Editing an antibody Fv against a Ner DNA-binding protein

The target is a Ner winged helix-turn-helix DNA-binding domain-containing protein from Pseudomonadota.

Target sequence: MRQHQRIKASLQLRGTSLSAIARQLEVRASTVTTVSQGLRRSERIESAIAGALGLAPRDLWPERYQQRTEGEAPQ

Starting Fv, with heavy (HC) and light (LC) chains each numbered sequentially: VH: QVQLVQSGAEVKKPGASVKVSCKASGYTFTDSAIHWVRQAPGQGLEWMGYILVFLGITNYHQNFKDRVTMTRDTSISTAYMELSRLRSDDTAVYYCARPDLEPGYGNYFDPWGQGTTVTVSS VL: DIVMSQSPSSLSASVGDRVTITCKSSQSLYFSFTKKDLLAWYQQKPGKSPKLLIYWASTRASGVPDRFSGSGSGTDFTLTISSLQPEDFATYYCQQMYGPPTFGQGTKLEIK

Predicted complex (target, then binder):
């Protein structure tokens, strides 16, 4: 099962959606979808998706977030 | 030491609003979410919603969606929960809590704030 | 919402007793992203906020005595206190975070 489909299903179970995230971030829904699919990078959108799932971004994309500098919040 | 310190007790009349604060210390406030949970006298625990602190993204339980607003001020490491159109059955202790999973997003609450008693009476 | 059914609702026990409290969820709490059951146990004493005891069904939180243990998976979970101490008399809650968080109704543990 593709990770994007797992993300969508789990967000729905948690009472939210990629669309709800897009509205709150004031970005296009297609941009959030593309990031969820792993086809584009955005630390801002990745943090929103992961946070809504109760995860850190590295739990979804471990090769992208192997190390974070101290004192920096997710961007 | 990770701490969540809440504002003091409130007495309100029906129809009013209350805004409870929750000041965080001992960790990077923007790394985590803040959840709000209430407990009516002699009752169990009822989840109200959360705010993802970094981006201000919220998710509210359906029972509160029309009346609750969760915000934060990152400059003073403080989260807020405001409940409007209060009724007597909103009388409860209101807790803030941090989900604790490294690196700050988690699936259980640790710590909890000390609680803020809100009494709604005529 | 995921319903958490706790039993018993109350019990009386003596210092030194072994106590078990059960919690059943209306659906599986296994979260595929973390491969953990998203079930926690809390202790709450009167006038105090809840205190985390167990997370991921069986992992003891820091500073929690060894006499507390959690077990179970999927939908059926158990908190065990192997030898009751005077400070263990409190109300205990299970909690899931697979969906929007919900709590069991609580189990009040009283001294006999």

All structures and binding effects described here come from computed predictions, not from measurements.

In trial 1, HC Y50V/LC F33I is predicted to make the binder far less sticky toward the target than the starting design, our first parent. HC Y50 only grazes target A52, but LC F33 in CDR-L1 nestles against target R6, I7, L55 and L60. Isoleucine may cover that largely hydrophobic patch less well than a ring, although the variant cannot be placed reliably and either edit could be responsible.

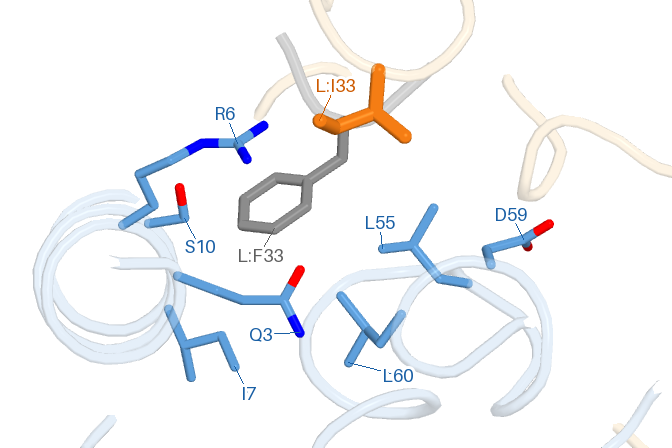
LC F33I overlaid on the parent's pose near target R6, I7, L55 and L60, with the old side chain gray, the new one orange and target residues blue. Dashes in these pictures mark polar contacts in a single prediction; the text goes by what most predictions agree on, which may be fewer bonds.

Trial 2 puts HC Y50R/HC G106S/LC M97Y in the binder: by prediction, a much poorer binder than the parent. The two HC residues originally brush target A52 and G54, while the LC M97 backbone hydrogen bonds to target R14. No dependable complex emerges, so crowding by serine or tyrosine, or a badly placed charge, remains a guess.

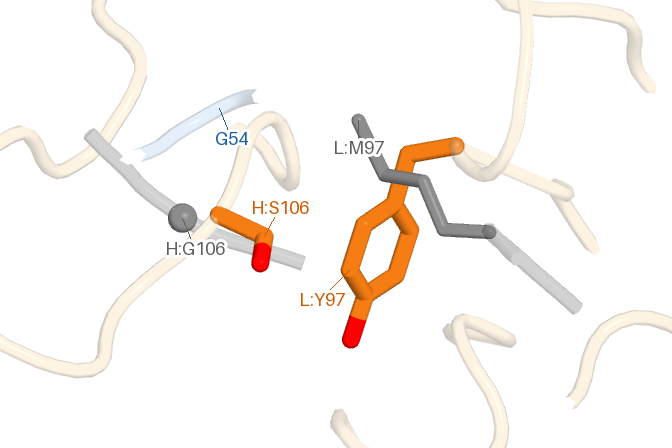
HC G106S and LC M97Y, shown with target G54.

Note for trial 3 that HC E102D/LC F31D is expected to weaken the complex greatly. HC E102 has no lasting contact in the parent, whereas LC F31 rests on target L55. The new binding geometry is uncertain, but a carboxylate is plausibly a poor substitute for a ring beside leucine.

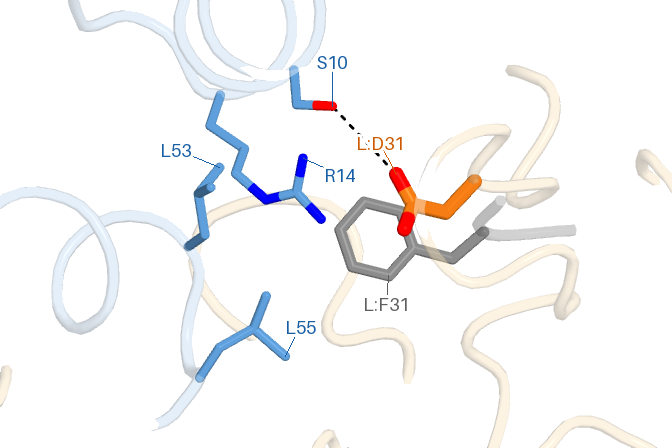
LC F31D beside target S10, R14, L53 and L55.

In trial 4, HC I57L/HC P103R/LC Y98E is predicted to render the binder stickier, and all three edits enter the new parent. HC L57 in CDR-H2 keeps the contacts with target Q24, L25 and A48, and HC R103 gives up proline's faint touch on target R58. LC E98 stays against target L13 but loses a backbone hydrogen bond to target R14, which LC F31 now leans on. An acid near that arginine may help, though no single edit can take the credit.

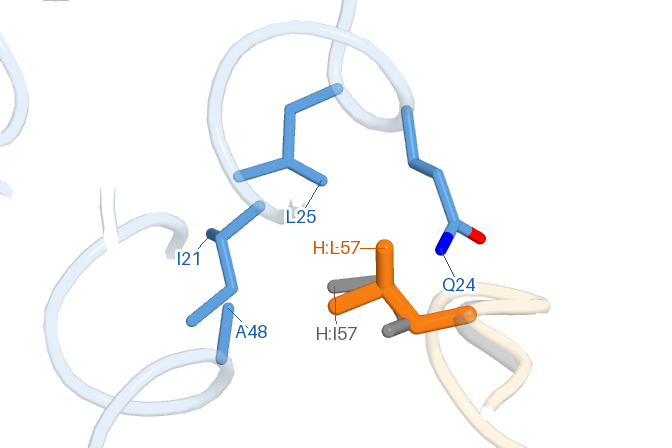
HC I57L among target I21, Q24, L25 and A48.

Trial 5 brings LC F33I/LC G99S: a far poorer predicted binder than the parent, with no trustworthy placement. LC G99 lies at the fringe of target L13 and R14, while the LC F33 patch now includes target L53. A second setback involving LC F33I casts suspicion on losing the ring, without isolating it.

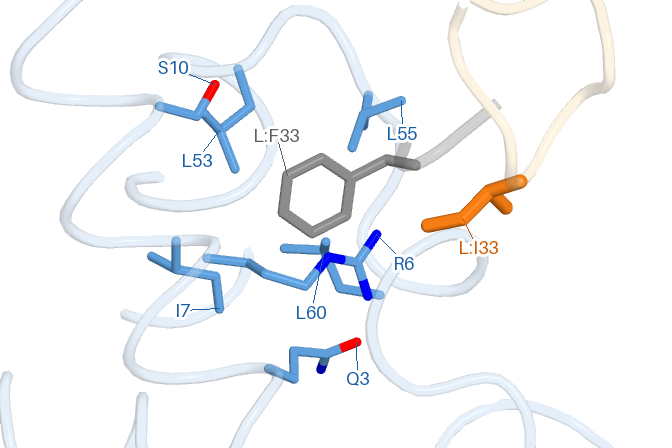
LC F33I overlaid on the parent's pose, with target R6, I7, L53, L55 and L60.

In trial 6, HC T58S/HC Y105W is expected to weaken the complex severely. In the parent, HC T58 hydrogen bonds to target Q24 through both backbone and side chain, and HC Y105 in CDR-H3 lies over target G54. Serine keeps a hydroxyl, so the bulkier tryptophan is a tempting explanation, but the model is too uncertain to settle it.

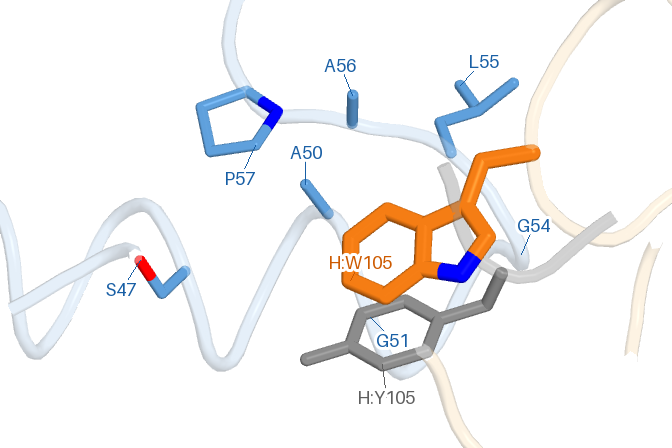
HC Y105W near target G51, G54, L55 and A56.

In trial 7, HC V53P/HC F54L makes the modelled binder stickier, and both edits are carried forward. Neither original residue holds a steady contact. Afterward HC L54 just reaches target S47, and HC L55 slips off target A48. These contacts do not explain the gain; proline might favor a useful CDR-H2 shape.

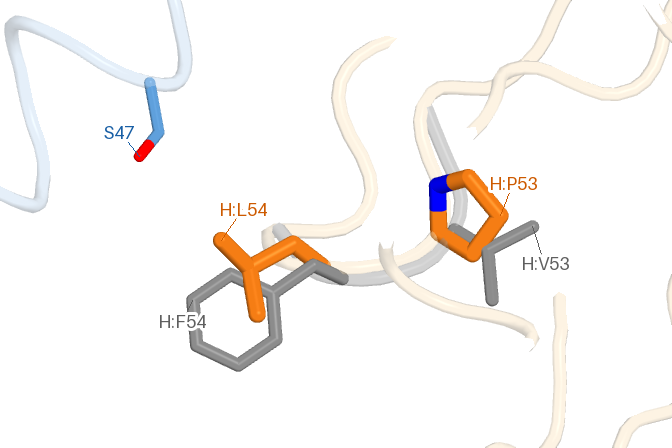
HC V53P and HC F54L, shown with target S47.

Trial 8 puts HC L55V/HC N107R/LC G99I in the binder: computed to bind far worse than the parent. HC V55 still meets target L25 and R44, and LC I99 stays peripheral. HC R107 turns light touches into packing against target L53 and G54, with a hydrogen bond to the L53 backbone, and LC E98 gains a salt bridge to target R14. However, HC N59 and LC M97 lose their hydrogen bonds to target R14, as does HC G106 to target G54. Those losses may outweigh the gains.

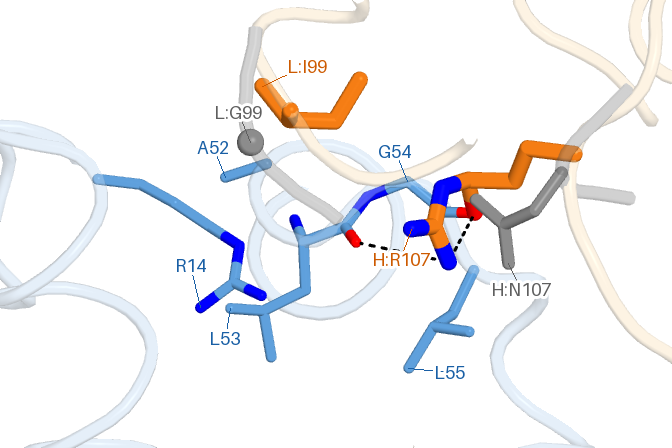
HC N107R and LC G99I near target R14, A52, L53 and G54, with the parent overlaid on the new pose.

Note for trial 9 that HC L55D/LC M97L/LC E98Y is expected to weaken the complex sharply. The parent's LC M97 and E98 engage target R14 and L13, and HC L55 sits against target L25 and R44. Aspartate could in principle pair with target R44, but it removes nonpolar surface beside a leucine. Without a credible pose, the cause stays open.

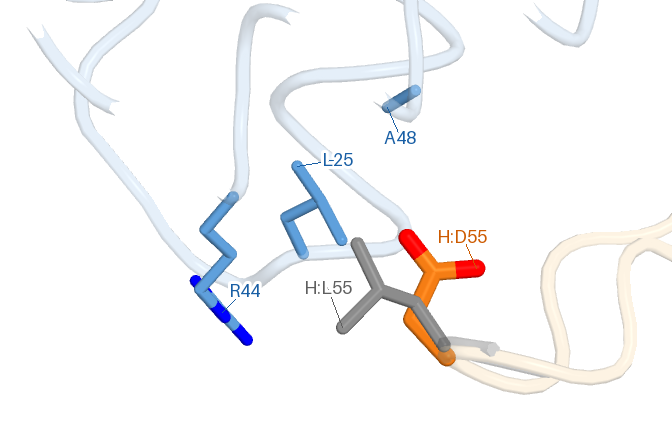
HC L55D overlaid on the parent's pose, with target L25, R44 and A48.

In trial 10, LC F33Q/LC M97Y is predicted to leave the binder much less sticky, and its position is unresolved. Glutamine puts a polar amide where the ring covered target I7, L53, L55 and L60. Tyrosine adds bulk where the backbone bonds to target R14. Either could be costly.

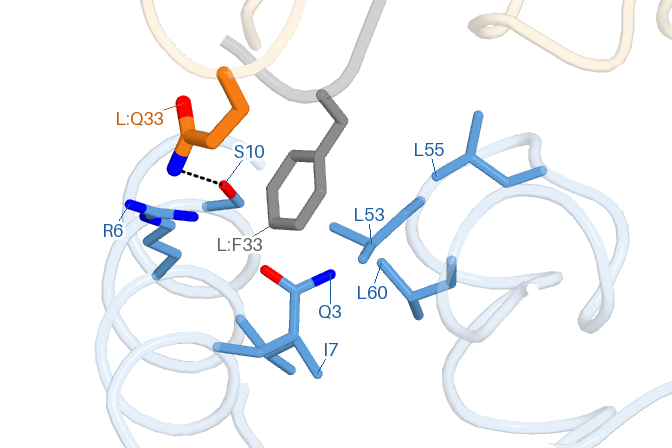
LC F33Q facing target R6, I7, L53, L55 and L60.

Trial 11 brings HC N59M/LC S32G/LC E98A: a much poorer binder than the parent in the prediction. HC M59 lies against target R14 and G15 but cannot reproduce asparagine's hydrogen bond to the R14 backbone. LC G32 loses serine's hydrogen bonding to target R6, LC A98 hardly reaches target L13, and LC F31 comes away from target R14 and L55. The added packing seems a poor trade.

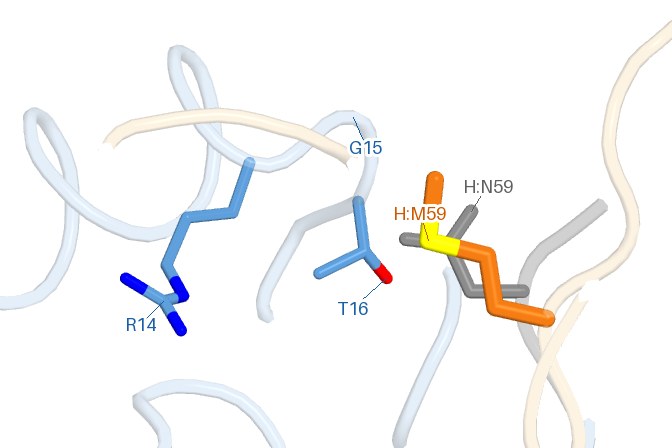
HC N59M beside target R14, G15 and T16.

In trial 12, LC T34I/LC E98T is expected to leave the complex about as strong as before, so the parent stays. LC I34 firms up a marginal contact with target L55, while LC T98 loosens the one with target L13. The effects may cancel, or both may be small.

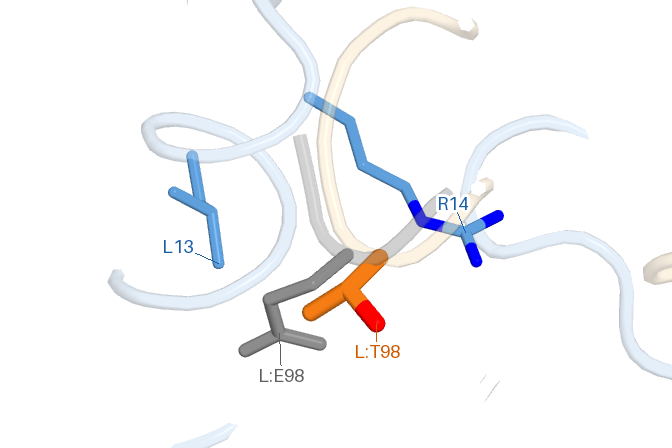
LC E98T beside target L13 and R14.

In trial 13, LC E98W/LC P100Y renders the modelled binder far less sticky. Both CDR-L3 positions keep their packing, against target L13 and R14 respectively, and add backbone hydrogen bonds, while LC F33 reaches target Q3. Yet LC F31 leaves target R14, and LC S32 loses its backbone bond to target R6. The large rings may be unsettling neighboring CDR-L1.

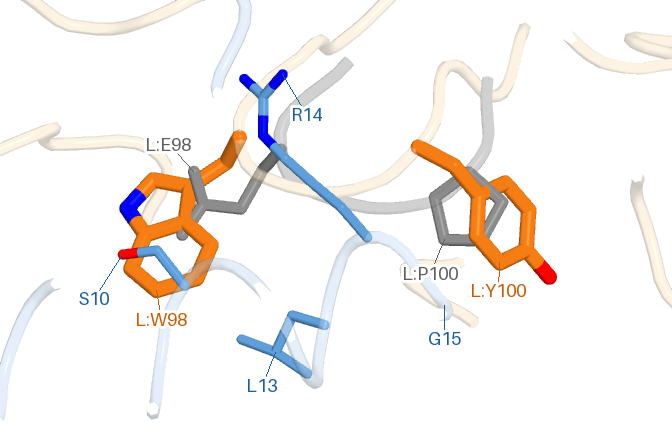
LC E98W and LC P100Y near target S10, L13, R14 and G15.

Trial 14 puts HC L57F/LC F31L in the binder: predicted to be far poorer than the parent. HC L57 fits against target Q24, L25 and A48, and LC F31 spans target R14 and L55. The variant has no reliable pose, but since both edits stay hydrophobic, size and shape probably matter at one site or both.

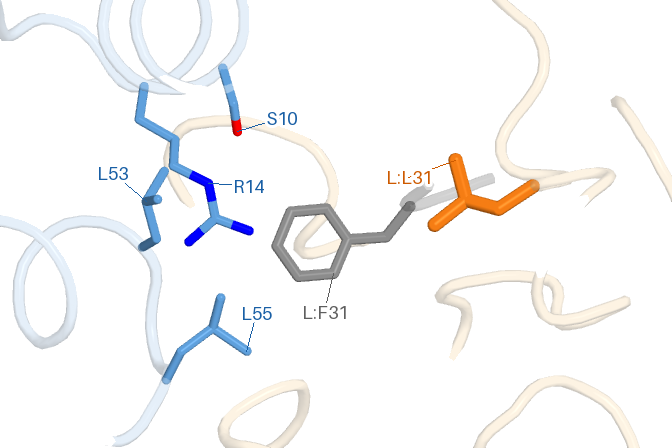
LC F31L overlaid on the parent's pose, with target S10, R14, L53 and L55.

Note for trial 15 that HC P99Q/LC M97T is expected to strengthen the complex, and this variant becomes the parent. LC T97 retains the backbone bond to target R14, and HC Q99 skims target G54, where proline had no steady contact. Elsewhere, HC L101 settles onto target G51 and G54, and HC L55 regains target A48. Removing proline may let CDR-H3 sit closer, though the edits are not tested separately.

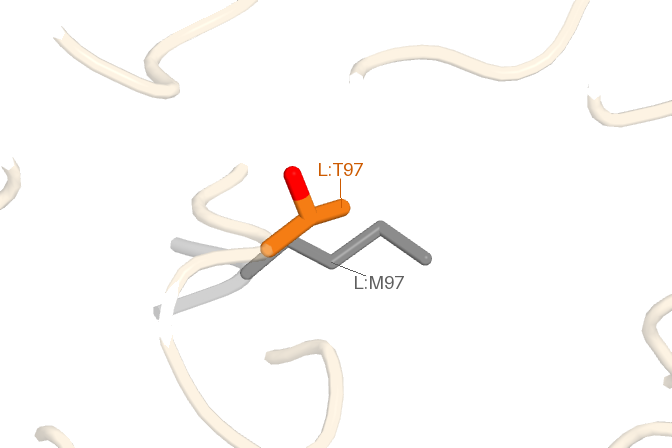
LC M97T, with no target residue near enough to be drawn.

In trial 16, HC Y105I/LC F33Y is predicted to make the binder much less sticky. HC Y105 by now lies against target L55, D59 and R68 and hydrogen bonds to R68; isoleucine keeps none of this. LC Y33 holds target R6, L55 and L60 but loses Q3, I7 and L53, perhaps because its hydroxyl fits poorly. The backbone bonds from LC S32 to target R6 and LC T97 to target R14 also disappear.

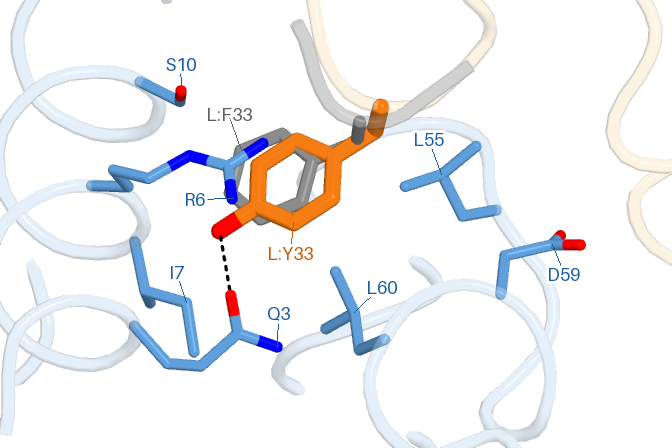
LC F33Y among target R6, I7, L55 and L60.

Trial 17 brings HC L57I/LC E98Y/LC G99A: a poorer predicted binder than the parent. HC I57 keeps target Q24 and L25 but misses I21 and A48. LC Y98 still touches target L13 but lacks the salt bridge and backbone bond that glutamate now makes with target R14, and LC A99 remains marginal. HC G106 also loses its bond to target G54, and HC L55 and LC F33 shed some packing. This agrees with trial 4, two of whose edits are undone here.

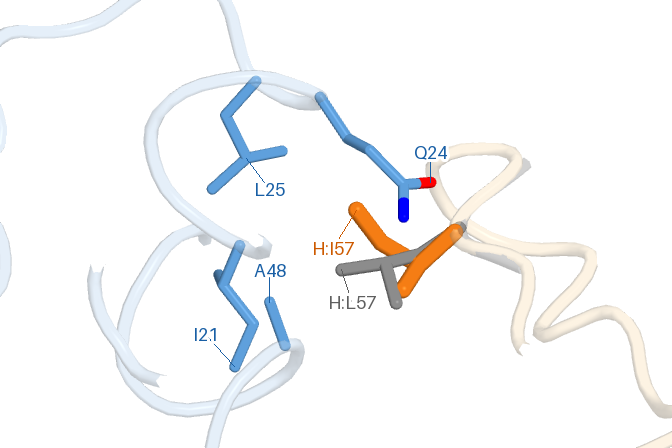
HC L57I among target I21, Q24, L25 and A48.

In trial 18, HC N59D/LC F33I is expected to weaken the complex. Aspartate lacks asparagine's amide donor, which probably explains the lost bond to the target R14 backbone. LC I33 retains target R6, I7 and L60 but not Q3, L53 or L55. Although HC L101 picks up target L55, HC L55 leaves target L25, and hydrogen bonds from the HC T58 side chain and HC G106 are lost.

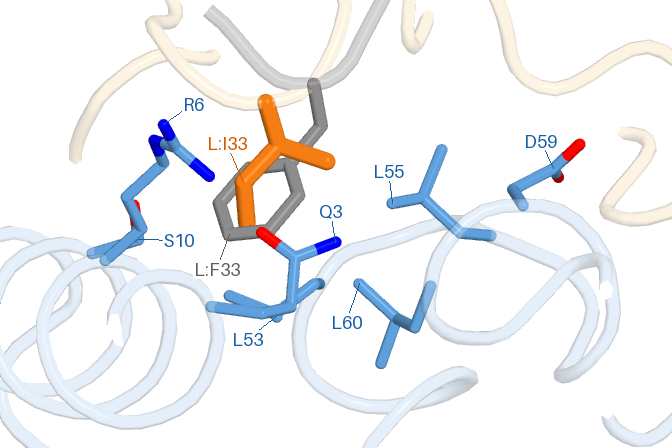
LC F33I near target Q3, R6, L53, L55 and L60.

The best design overall comes from trial 15 and is predicted to bind far better than the start. It carries HC V53P/F54L/I57L/P99Q/P103R and LC M97T/Y98E.

Final sequence: VH: QVQLVQSGAEVKKPGASVKVSCKASGYTFTDSAIHWVRQAPGQGLEWMGYILPLLGLTNYHQNFKDRVTMTRDTSISTAYMELSRLRSDDTAVYYCARQDLERGYGNYFDPWGQGTTVTVSS VL: DIVMSQSPSSLSASVGDRVTITCKSSQSLYFSFTKKDLLAWYQQKPGKSPKLLIYWASTRASGVPDRFSGSGSGTDFTLTISSLQPEDFATYYCQQTEGPPTFGQGTKLEIK

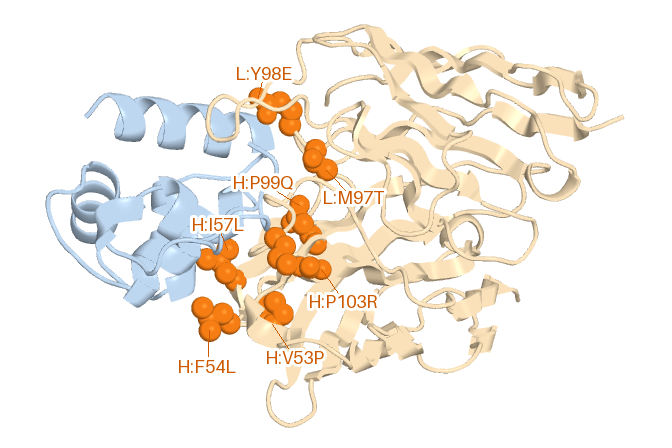
The final complex, with the target pale blue, the binder pale orange and side chains that differ from the start as orange spheres.

Since edits always come in groups, the preferences at single positions are inferences. On the light chain, the predictions favor phenylalanine at LC 33 for the patch around target I7, L53, L55 and L60, and at LC 31 between target R14 and L55. They favor serine at LC 32 for hydrogen bonding to target R6. Around target R14 they favor an acid at LC 98, an amide donor at HC 59, a compact proline at LC 100 and an intact backbone bond from LC T97.

On the heavy chain, they favor leucines at HC 55 and 57 against target L25 and A48, with HC T58 bonded to target Q24. CDR-H3 does best lying close, with HC L101 and G106 at target G54, HC E102 paired with target R58, and a tyrosine at HC 105 reaching target R68.

The predictions disfavor smaller or more polar replacements for the CDR-L1 rings, extra bulk in CDR-L3, and new contacts that come at the expense of existing hydrogen bonds to target R6, R14 and G54.